Interviewer: What is the target?

Designer: A PIN domain ribonuclease of the VapC toxin family, from Chloroflexota.

Interviewer: And the site?

Designer: It spans an exposed strand and the neighbouring helices and loops, mixing hydrophobic patches with charged side chains. The structures and changes in binding described here are all computed, not measured.

Interviewer: The target sequence is: MILYTDTSALIKRYIGESGSSDVVAWIREADLIGVSIITRAEAGATFSRLHRSGIIDTTTAELLLKEFRLHWPSYMRLRINENLVATAESLAWQYGLRGYDAVHLASAVIWQESLGETVILATYDRQLWGAAALVGLEVLPHQL

The starting design, a 64-residue minibinder, is: DEDVENFLRIMSDFIRKRLKKAAERSGGDVMKALREALKKALRIFLRNAKLFLNGEIYPTSSPQ

Predicted starting complex, target first:
Amino acid sequence: MILYTDTSALIKRYIGESGSSDVVAWIREADLIGVSIITRAEAGATFSRLHRSGIIDTTTAELLLKEFRLHWPSYMRLRINENLVATAESLAWQYGLRGYDAVHLASAVIWQESLGETVILATYDRQLWGAAALVGLEVLPHQL
Amino acid sequence: DEDVENFLRIMSDFIRKRLKKAAERSGGDVMKALREALKKALRIFLRNAKLFLNGEIYPTSSPQ
Repeated sequence: MILYTDTSALIKRYIGESGSSDVVAWIREADLIGVSIITRAEAGATFSRLHRSGIIDTTTAELLLKEFRLHWPSYMRLRINENLVATAESLAWQYGLRGYDAVHLASAVIWQESLGETVILATYDRQLWGAAALVGLEVLPHQL
Repeated sequence: DEDVENFLRIMSDFIRKRLKKAAERSGGDVMKALREALKKALRIFLRNAKLFLNGEIYPTSSPQ
């Protein structure tokens, strides 16, 4: 399968929480994993929030960042160009998405269109999940 | 170039995984299954290569 992940799904590879075993399994099954170029910044912000809130200590946060950075070159990273943001603007308006959720949805849709192959979107964000299903993307988890 | 090498590594791993799965899931003629999987995998590779050459994807975090 060709898998696109938003940050809500991808972070579960690194943080043991509900859905992590599923995400690890999907990543192992995937033949190709795509992300947005902004996912690096979003992941950094997530690790920072977990550290600042006391959920993870400094040593753990540094190890997770190192692991994420080790994996980063193995992800196919989609850039954000004018065509993508125009598509994201339309999707955000149509489905009531936050800006970065619309960027993820636009990225997955454009990548699928460009490849002529099914791209599966993995997300745990309910609004993004619902919008992805409505535009006709295959989504994981099957039930959110 | 580091970006090209990284892109080729990602796509090589993709092709390898697709061929491995085709061989494992073959119910009969393994060579026919491999040829069909390779043809499809190469088409997907060329489409990702077009995106890469157009600056629409980056396998590394290097700025353009």

How do they meet?

Designer: The binder's first helix lies across the target's Met76, Leu32 and Asp31, and its second reaches Trp111, Leu115 and Glu117. Its tail forms backbone hydrogen bonds with the target's Arg77 and Arg79. Each round alters the parent, meaning the best design so far.

Interviewer: The first substitution is R43M, in the binder's second helix, where Arg43 forms a salt bridge with the target's Glu117. How does the variant fare against the parent?

Designer: About equally, by prediction. Methionine makes no lasting contact, so that bridge appears dispensable. The parent stays.

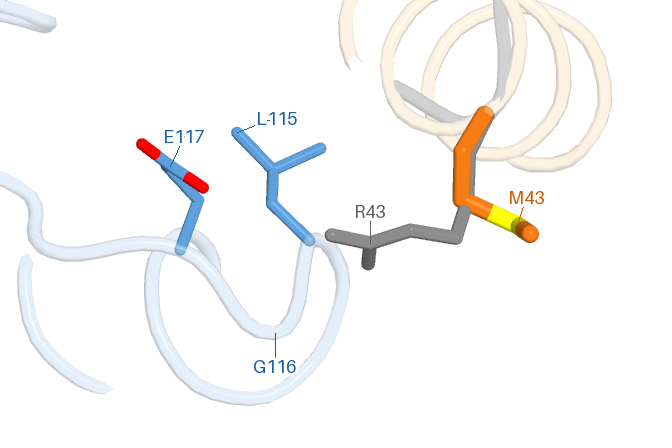
R43M near the target's Leu115, Gly116 and Glu117, with the old side chain gray, the new one orange and target residues blue. Here and below, any dashes link polar atoms that lie close in one sampled model; a bond that most other predictions lack is treated as absent in the text.

Interviewer: Y58D is in the tail. Tyr58 rests against the target's Arg79 and hydrogen-bonds to Arg77 through its backbone. Does the variant outperform the parent?

Designer: Yes, it is predicted to, by a large margin. Asp58 keeps the backbone bonding, touches the target's Ile37 and forms a salt bridge with Arg79, though the binder's Asn6 eases away from Pro73. A negative charge beside these arginines probably reinforces the backbone pairing. This becomes the parent.

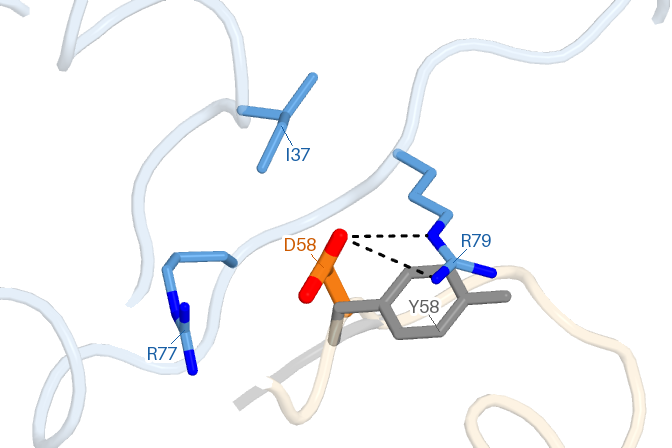
Y58D with the target's Ile37, Arg77 and Arg79.

Interviewer: In the first helix, Arg25 pairs with the target's Glu29. Does R25Q disrupt association?

Designer: No, modelled association is unaffected. Gln25 gives up the bridge, which may be worth little at the edge of the site, where water competes for charges. We keep arginine.

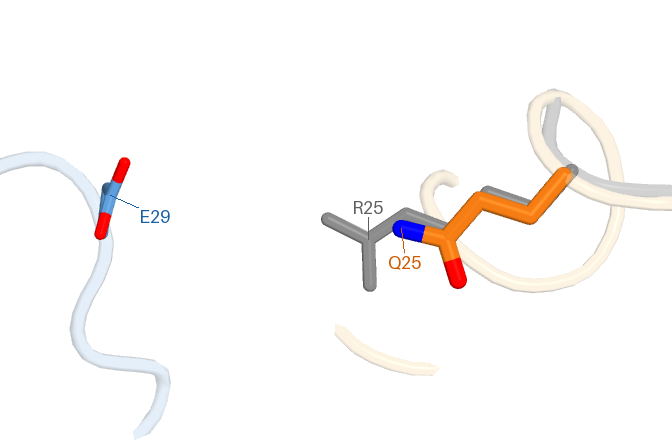
R25Q with the target's Glu29.

Interviewer: N6F and F7W come together in that helix. Asn6 hydrogen-bonds to the backbone of the target's Pro73, and Phe7 lies against Met76. Any binding penalty?

Designer: Yes, a large predicted penalty, so both are dropped. Phe6 touches Pro73 but cannot supply the hydrogen bond, while Trp7 still meets Met76. The binder's Met11 gains contact with Leu32, and its Phe14 loses Ile2. The lost bond or the extra bulk could be responsible; neither substitution is isolated.

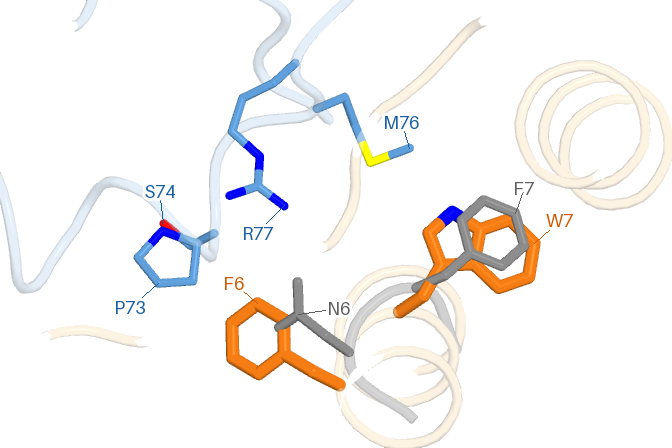
N6F and F7W with the target's Pro73, Ser74, Met76 and Arg77.

Interviewer: Next are F14I and R18Q, further along. Phe14 contacts the target's Ile2, Asp31 and Leu32, and Arg18 bridges to Asp31 and Glu117. Does the binder bind better?

Designer: No, it is predicted to bind far worse. Ile14 reaches only Leu32, and Gln18 has a hydrogen bond to Asp31 in place of the salt bridges. The binder's Lys21 and Arg25 also lose their bridges to Glu29. Reduced hydrophobic cover and lost charge pairing may both matter. The parent stands.

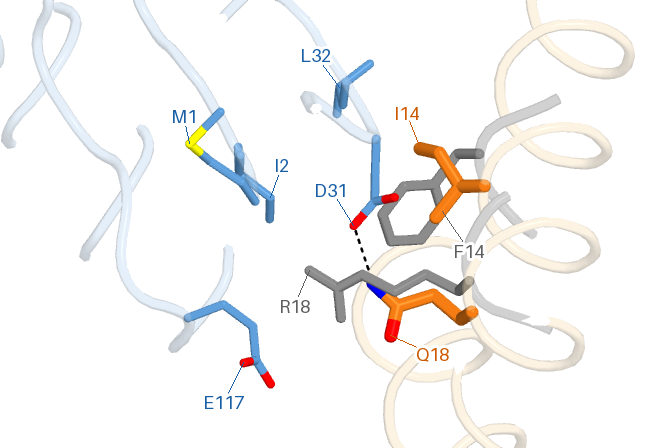
F14I and R18Q with the target's Ile2, Asp31, Leu32 and Glu117.

Interviewer: F14L replaces that same phenylalanine, alongside E56A in the tail, where Glu56 pairs backbone to backbone with the target's Arg79. Does affinity improve?

Designer: No, computed affinity drops, and neither is kept. Ala56 preserves the backbone bond, but Leu14 touches only Asp31. I suspect a smaller aliphatic side chain covers this patch less well than the ring, although position 14 never changes alone.

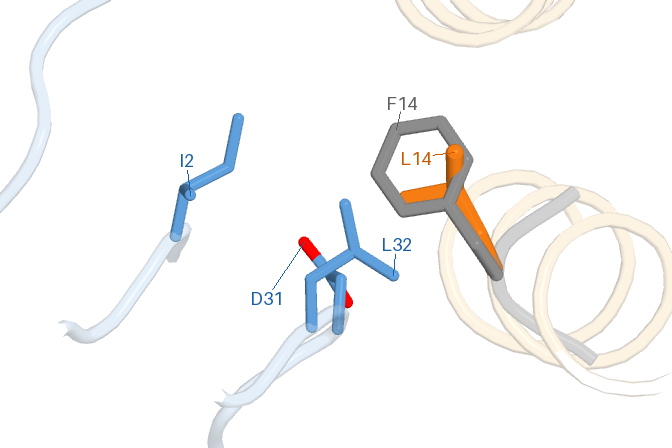
F14L with the target's Ile2, Asp31 and Leu32.

Interviewer: How does R47K with T60S fare? Arg47, in the second helix, touches the target's Ser114 and Leu115 and hydrogen-bonds to the latter's backbone. The tail's Thr60 bonds to Arg77 through its own backbone.

Designer: They come out about level in the prediction, leaving the parent in place. Lys47 retains only the Leu115 contact, and Ser60 keeps the backbone bond. Arginine's extra interactions seem to add little.

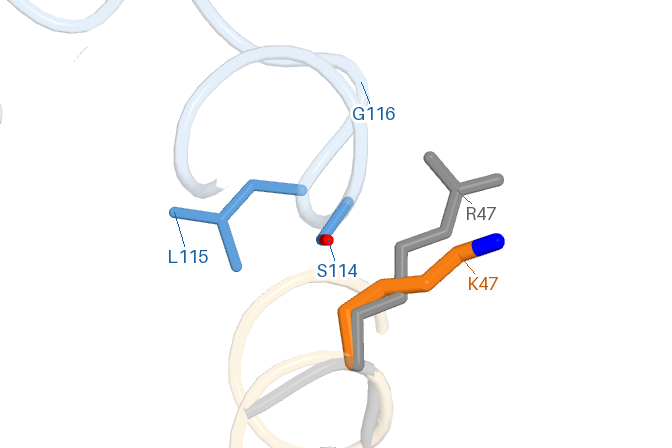
R47K with the target's Ser114, Leu115 and Gly116.

Interviewer: R18M replaces the arginine bridging to the target's Asp31 and Glu117, while P63L replaces a tail proline that grazes Arg69, Leu70 and Pro73. Does this outperform the parent?

Designer: No, they are expected to perform alike, so neither is adopted. Met18 lies against Asp31 without a bridge, Leu63 remains peripheral, and the binder's Phe14 loses Ile2. Charge at 18 looks optional, which points suspicion toward position 14 for the earlier loss with R18Q.

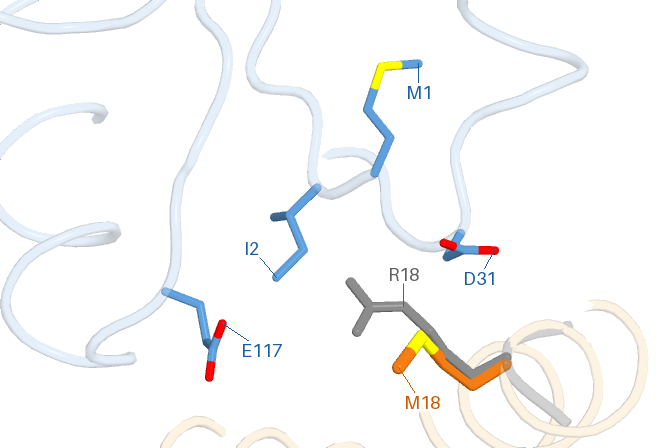
R18M with the target's Met1, Ile2, Asp31 and Glu117.

Interviewer: In this parent, Arg43 only brushes the target's Glu117. Does R43N disrupt association?

Designer: No, predicted association holds steady. Asn43 skims Leu115, the binder's Ile44 gains contact there, and its Lys40 loses a bridge to Glu117. As with methionine, little seems to depend on this position. The parent is unchanged.

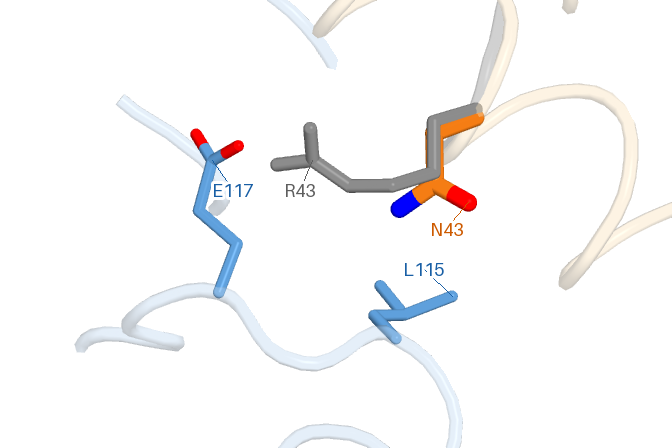
R43N with the target's Leu115 and Glu117.

Interviewer: The tail's Ser61 makes glancing contact with the target's Pro73. Any penalty from S61N?

Designer: None is predicted, and no bonus either. Asn61 is just as marginal, apparently finding no partner for its amide, and the binder's Ile57 slips off Leu78. Serine stays.

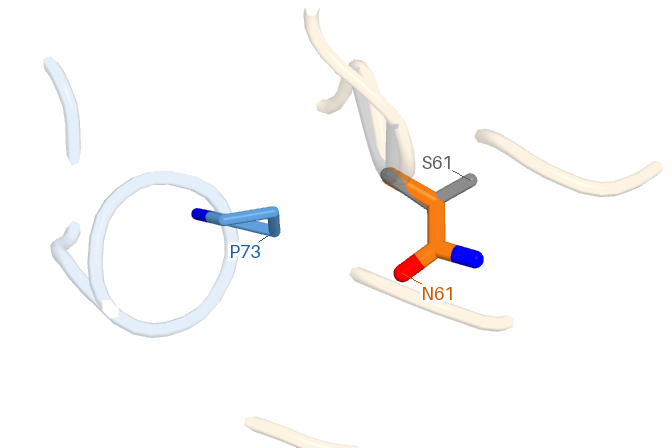
S61N with the target's Pro73.

Interviewer: Now E56R and S62M. Glu56 has its backbone bond to the target's Arg79, and Ser62 grazes Pro73. Is binding better?

Designer: No, modelled binding is about the same, and we keep neither. Arg56 holds the bond and reaches the target's Asn81, while Met62 hardly engages. Tolerating a charge reversal suggests that position 56 works mainly through its backbone.

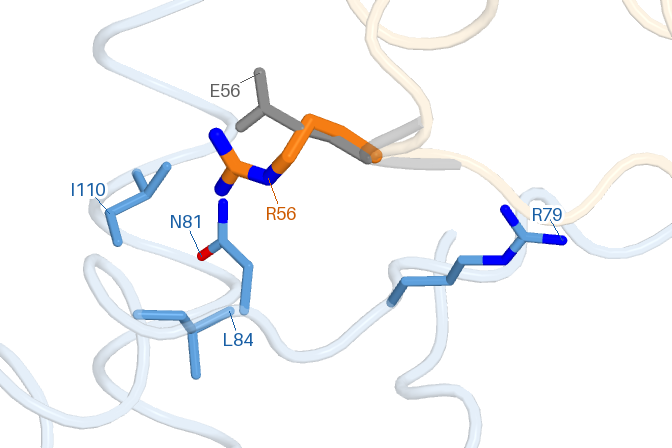
E56R with the target's Arg79 and Asn81.

Interviewer: Ser26, in the loop between the binder's helices, has no persistent contact with the target. Does S26A improve affinity?

Designer: No, predicted affinity is steady. Alanine is also out of reach, and the contact shifts elsewhere seem not to matter. The parent carries on.

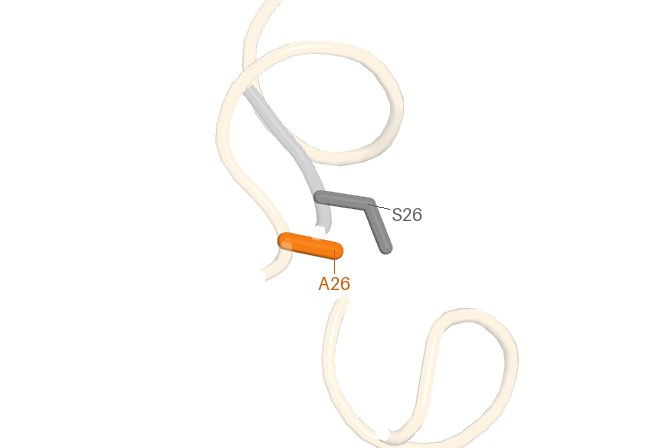
S26A, with no target residue close enough to draw.

Interviewer: P59M and S61P are both in the tail. Pro59 lightly touches the target's Arg77 and Arg79, and Ser61 skims Pro73. How does the variant fare?

Designer: It fares better in the prediction and becomes the parent. Met59 settles against the target's Met76, as does the binder's Asn48, though Ile57 loses Leu78. Pro61 only brushes Pro73 and Arg77. Methionine may add hydrophobic burial and proline may stiffen the tail, but the credit cannot be divided.

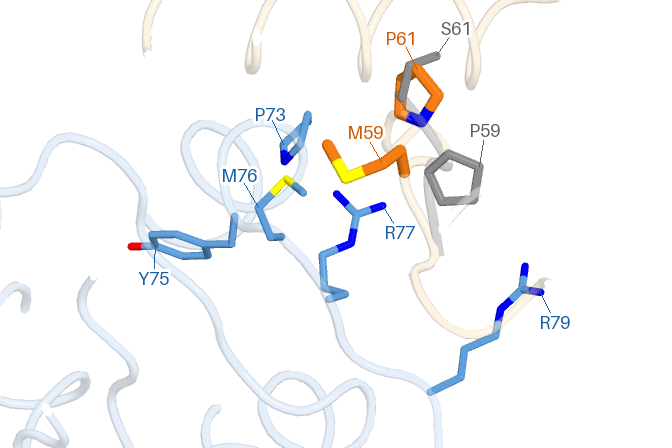
P59M and S61P with the target's Pro73, Met76, Arg77 and Arg79.

Interviewer: Pro63, near the tail's tip, now has no lasting target contact. Does P63V outperform the parent?

Designer: No, their computed binding is alike. Valine makes no stable contact either, presumably leaving the interface undisturbed. Proline stays.

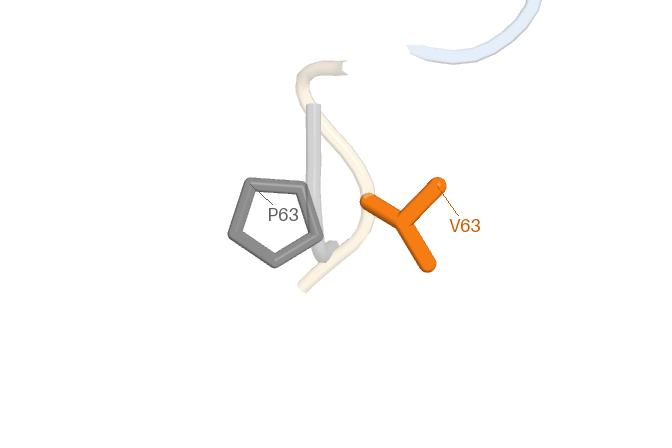
P63V, with no target residue near enough to show.

Interviewer: In the first helix, Lys17 leans on the target's Asp31. Does K17R disrupt association?

Designer: No, association is predicted to be unaffected. Arg17 keeps that contact and adds a hydrogen bond to the backbone of the target's Ala30, perhaps too exposed to count for much. We retain lysine.

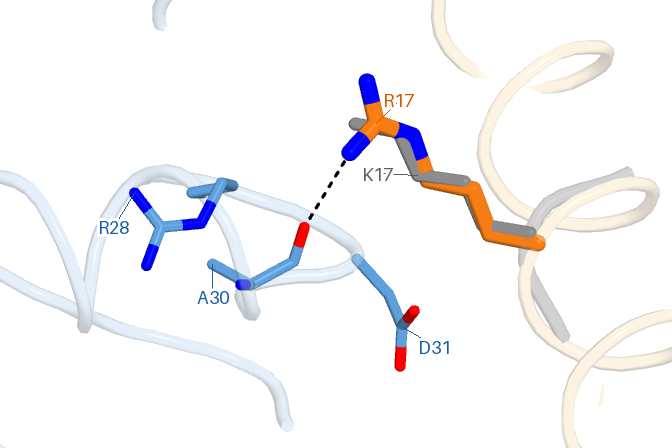
K17R with the target's Arg28, Ala30 and Asp31.

Interviewer: Val30, in the binder's second helix, sits clear of the target. Any penalty from V30P?

Designer: The prediction shows neither penalty nor bonus. Pro30 is also clear of the target, and proline is often tolerated at the start of a helix, which may explain it. It is not carried forward.

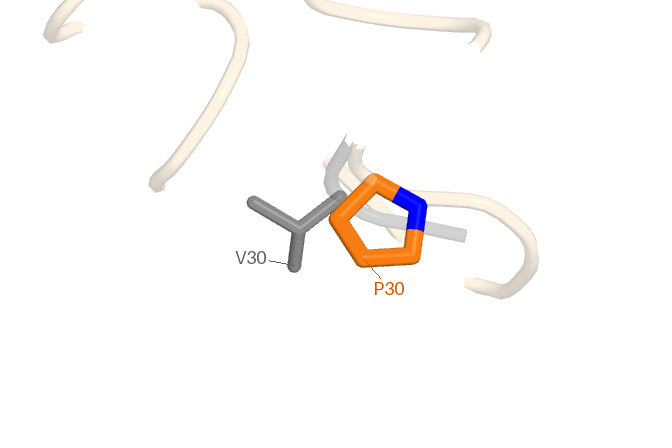
V30P, with no target residue within drawing range.

Interviewer: What about K17R and P63V combined, with Lys17 against the target's Asp31 and Pro63 unengaged? Is binding better?

Designer: No, it is expected to be about the same, as with each alone. Arg17 touches Asp31 without the Ala30 bond, and Val63 now meets the target's Arg69. Contacts that come and go like this are probably weak. The parent remains.

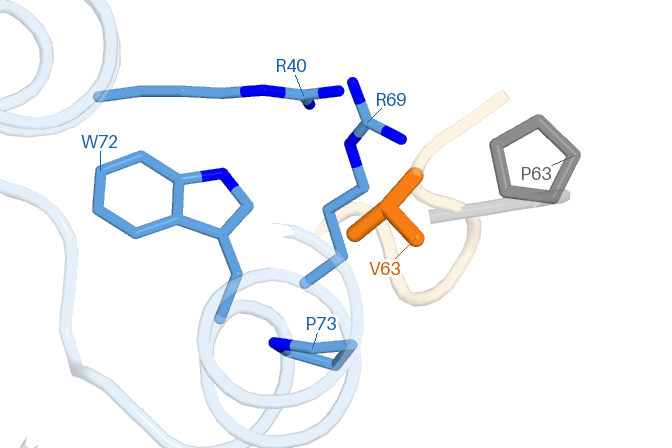
P63V, with the old binder laid onto the new pose, beside the target's Arg40, Arg69, Trp72 and Pro73.

Interviewer: E56K returns to the glutamate whose backbone pairs with the target's Arg79. Does affinity improve?

Designer: No, modelled affinity holds level, so glutamate stays. Like arginine, lysine keeps the backbone bond and touches Asn81, again suggesting that the side chain matters little.

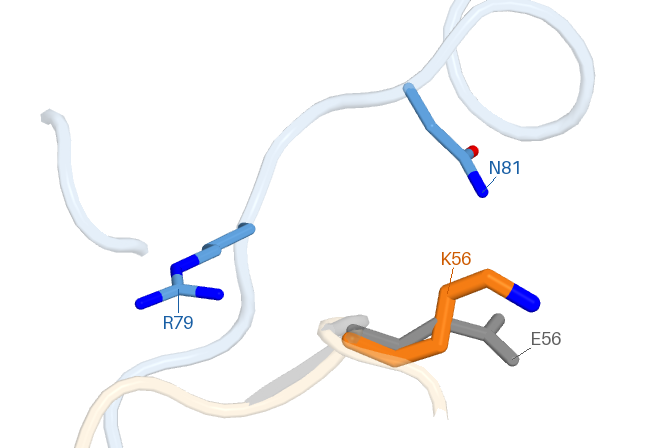
E56K with the target's Arg79 and Asn81.

Interviewer: Which design is best overall?

Designer: The one carrying Y58D, P59M and S61P, which has a confidently modelled interface and is predicted to bind far better than the start. Its sequence is: DEDVENFLRIMSDFIRKRLKKAAERSGGDVMKALREALKKALRIFLRNAKLFLNGEIDMTPSPQ

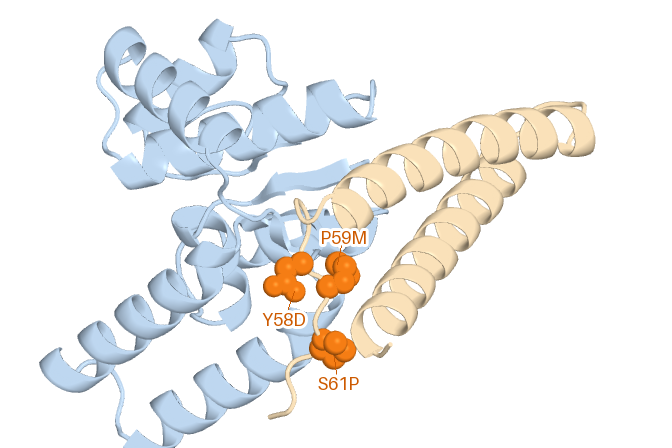
The whole final complex, with the target pale blue, the binder pale orange and side chains that differ from the start as orange spheres.

Interviewer: So what does this target want from a binder?

Designer: The predictions favor a tail whose backbone pairs with the target's Arg77 and Arg79, with aspartate at binder position 58 forming salt bridges to both in the final model. That substitution gives the clearest gain. They also favor hydrophobic cover over the target's Met76, supplied by the binder's Phe7, Ile10, Ile57 and Met59, the last accompanied by proline at 61.

In the first helix, they favor keeping Phe14 over the target's Asp31 and Leu32, and Asn6 bonded to the backbone of Pro73. Avoid enlarging 6 and 7 together, and be wary of smaller aliphatic residues at 14, though those warnings come from paired substitutions.

The binder's charged side chains at 17, 18, 25, 43, 47 and 56 tolerate at least some replacements, and extra contacts at the rim bring no predicted gain. What the models reward is charge matched to the target's arginines, beside a backbone-paired strand and a well-covered hydrophobic patch.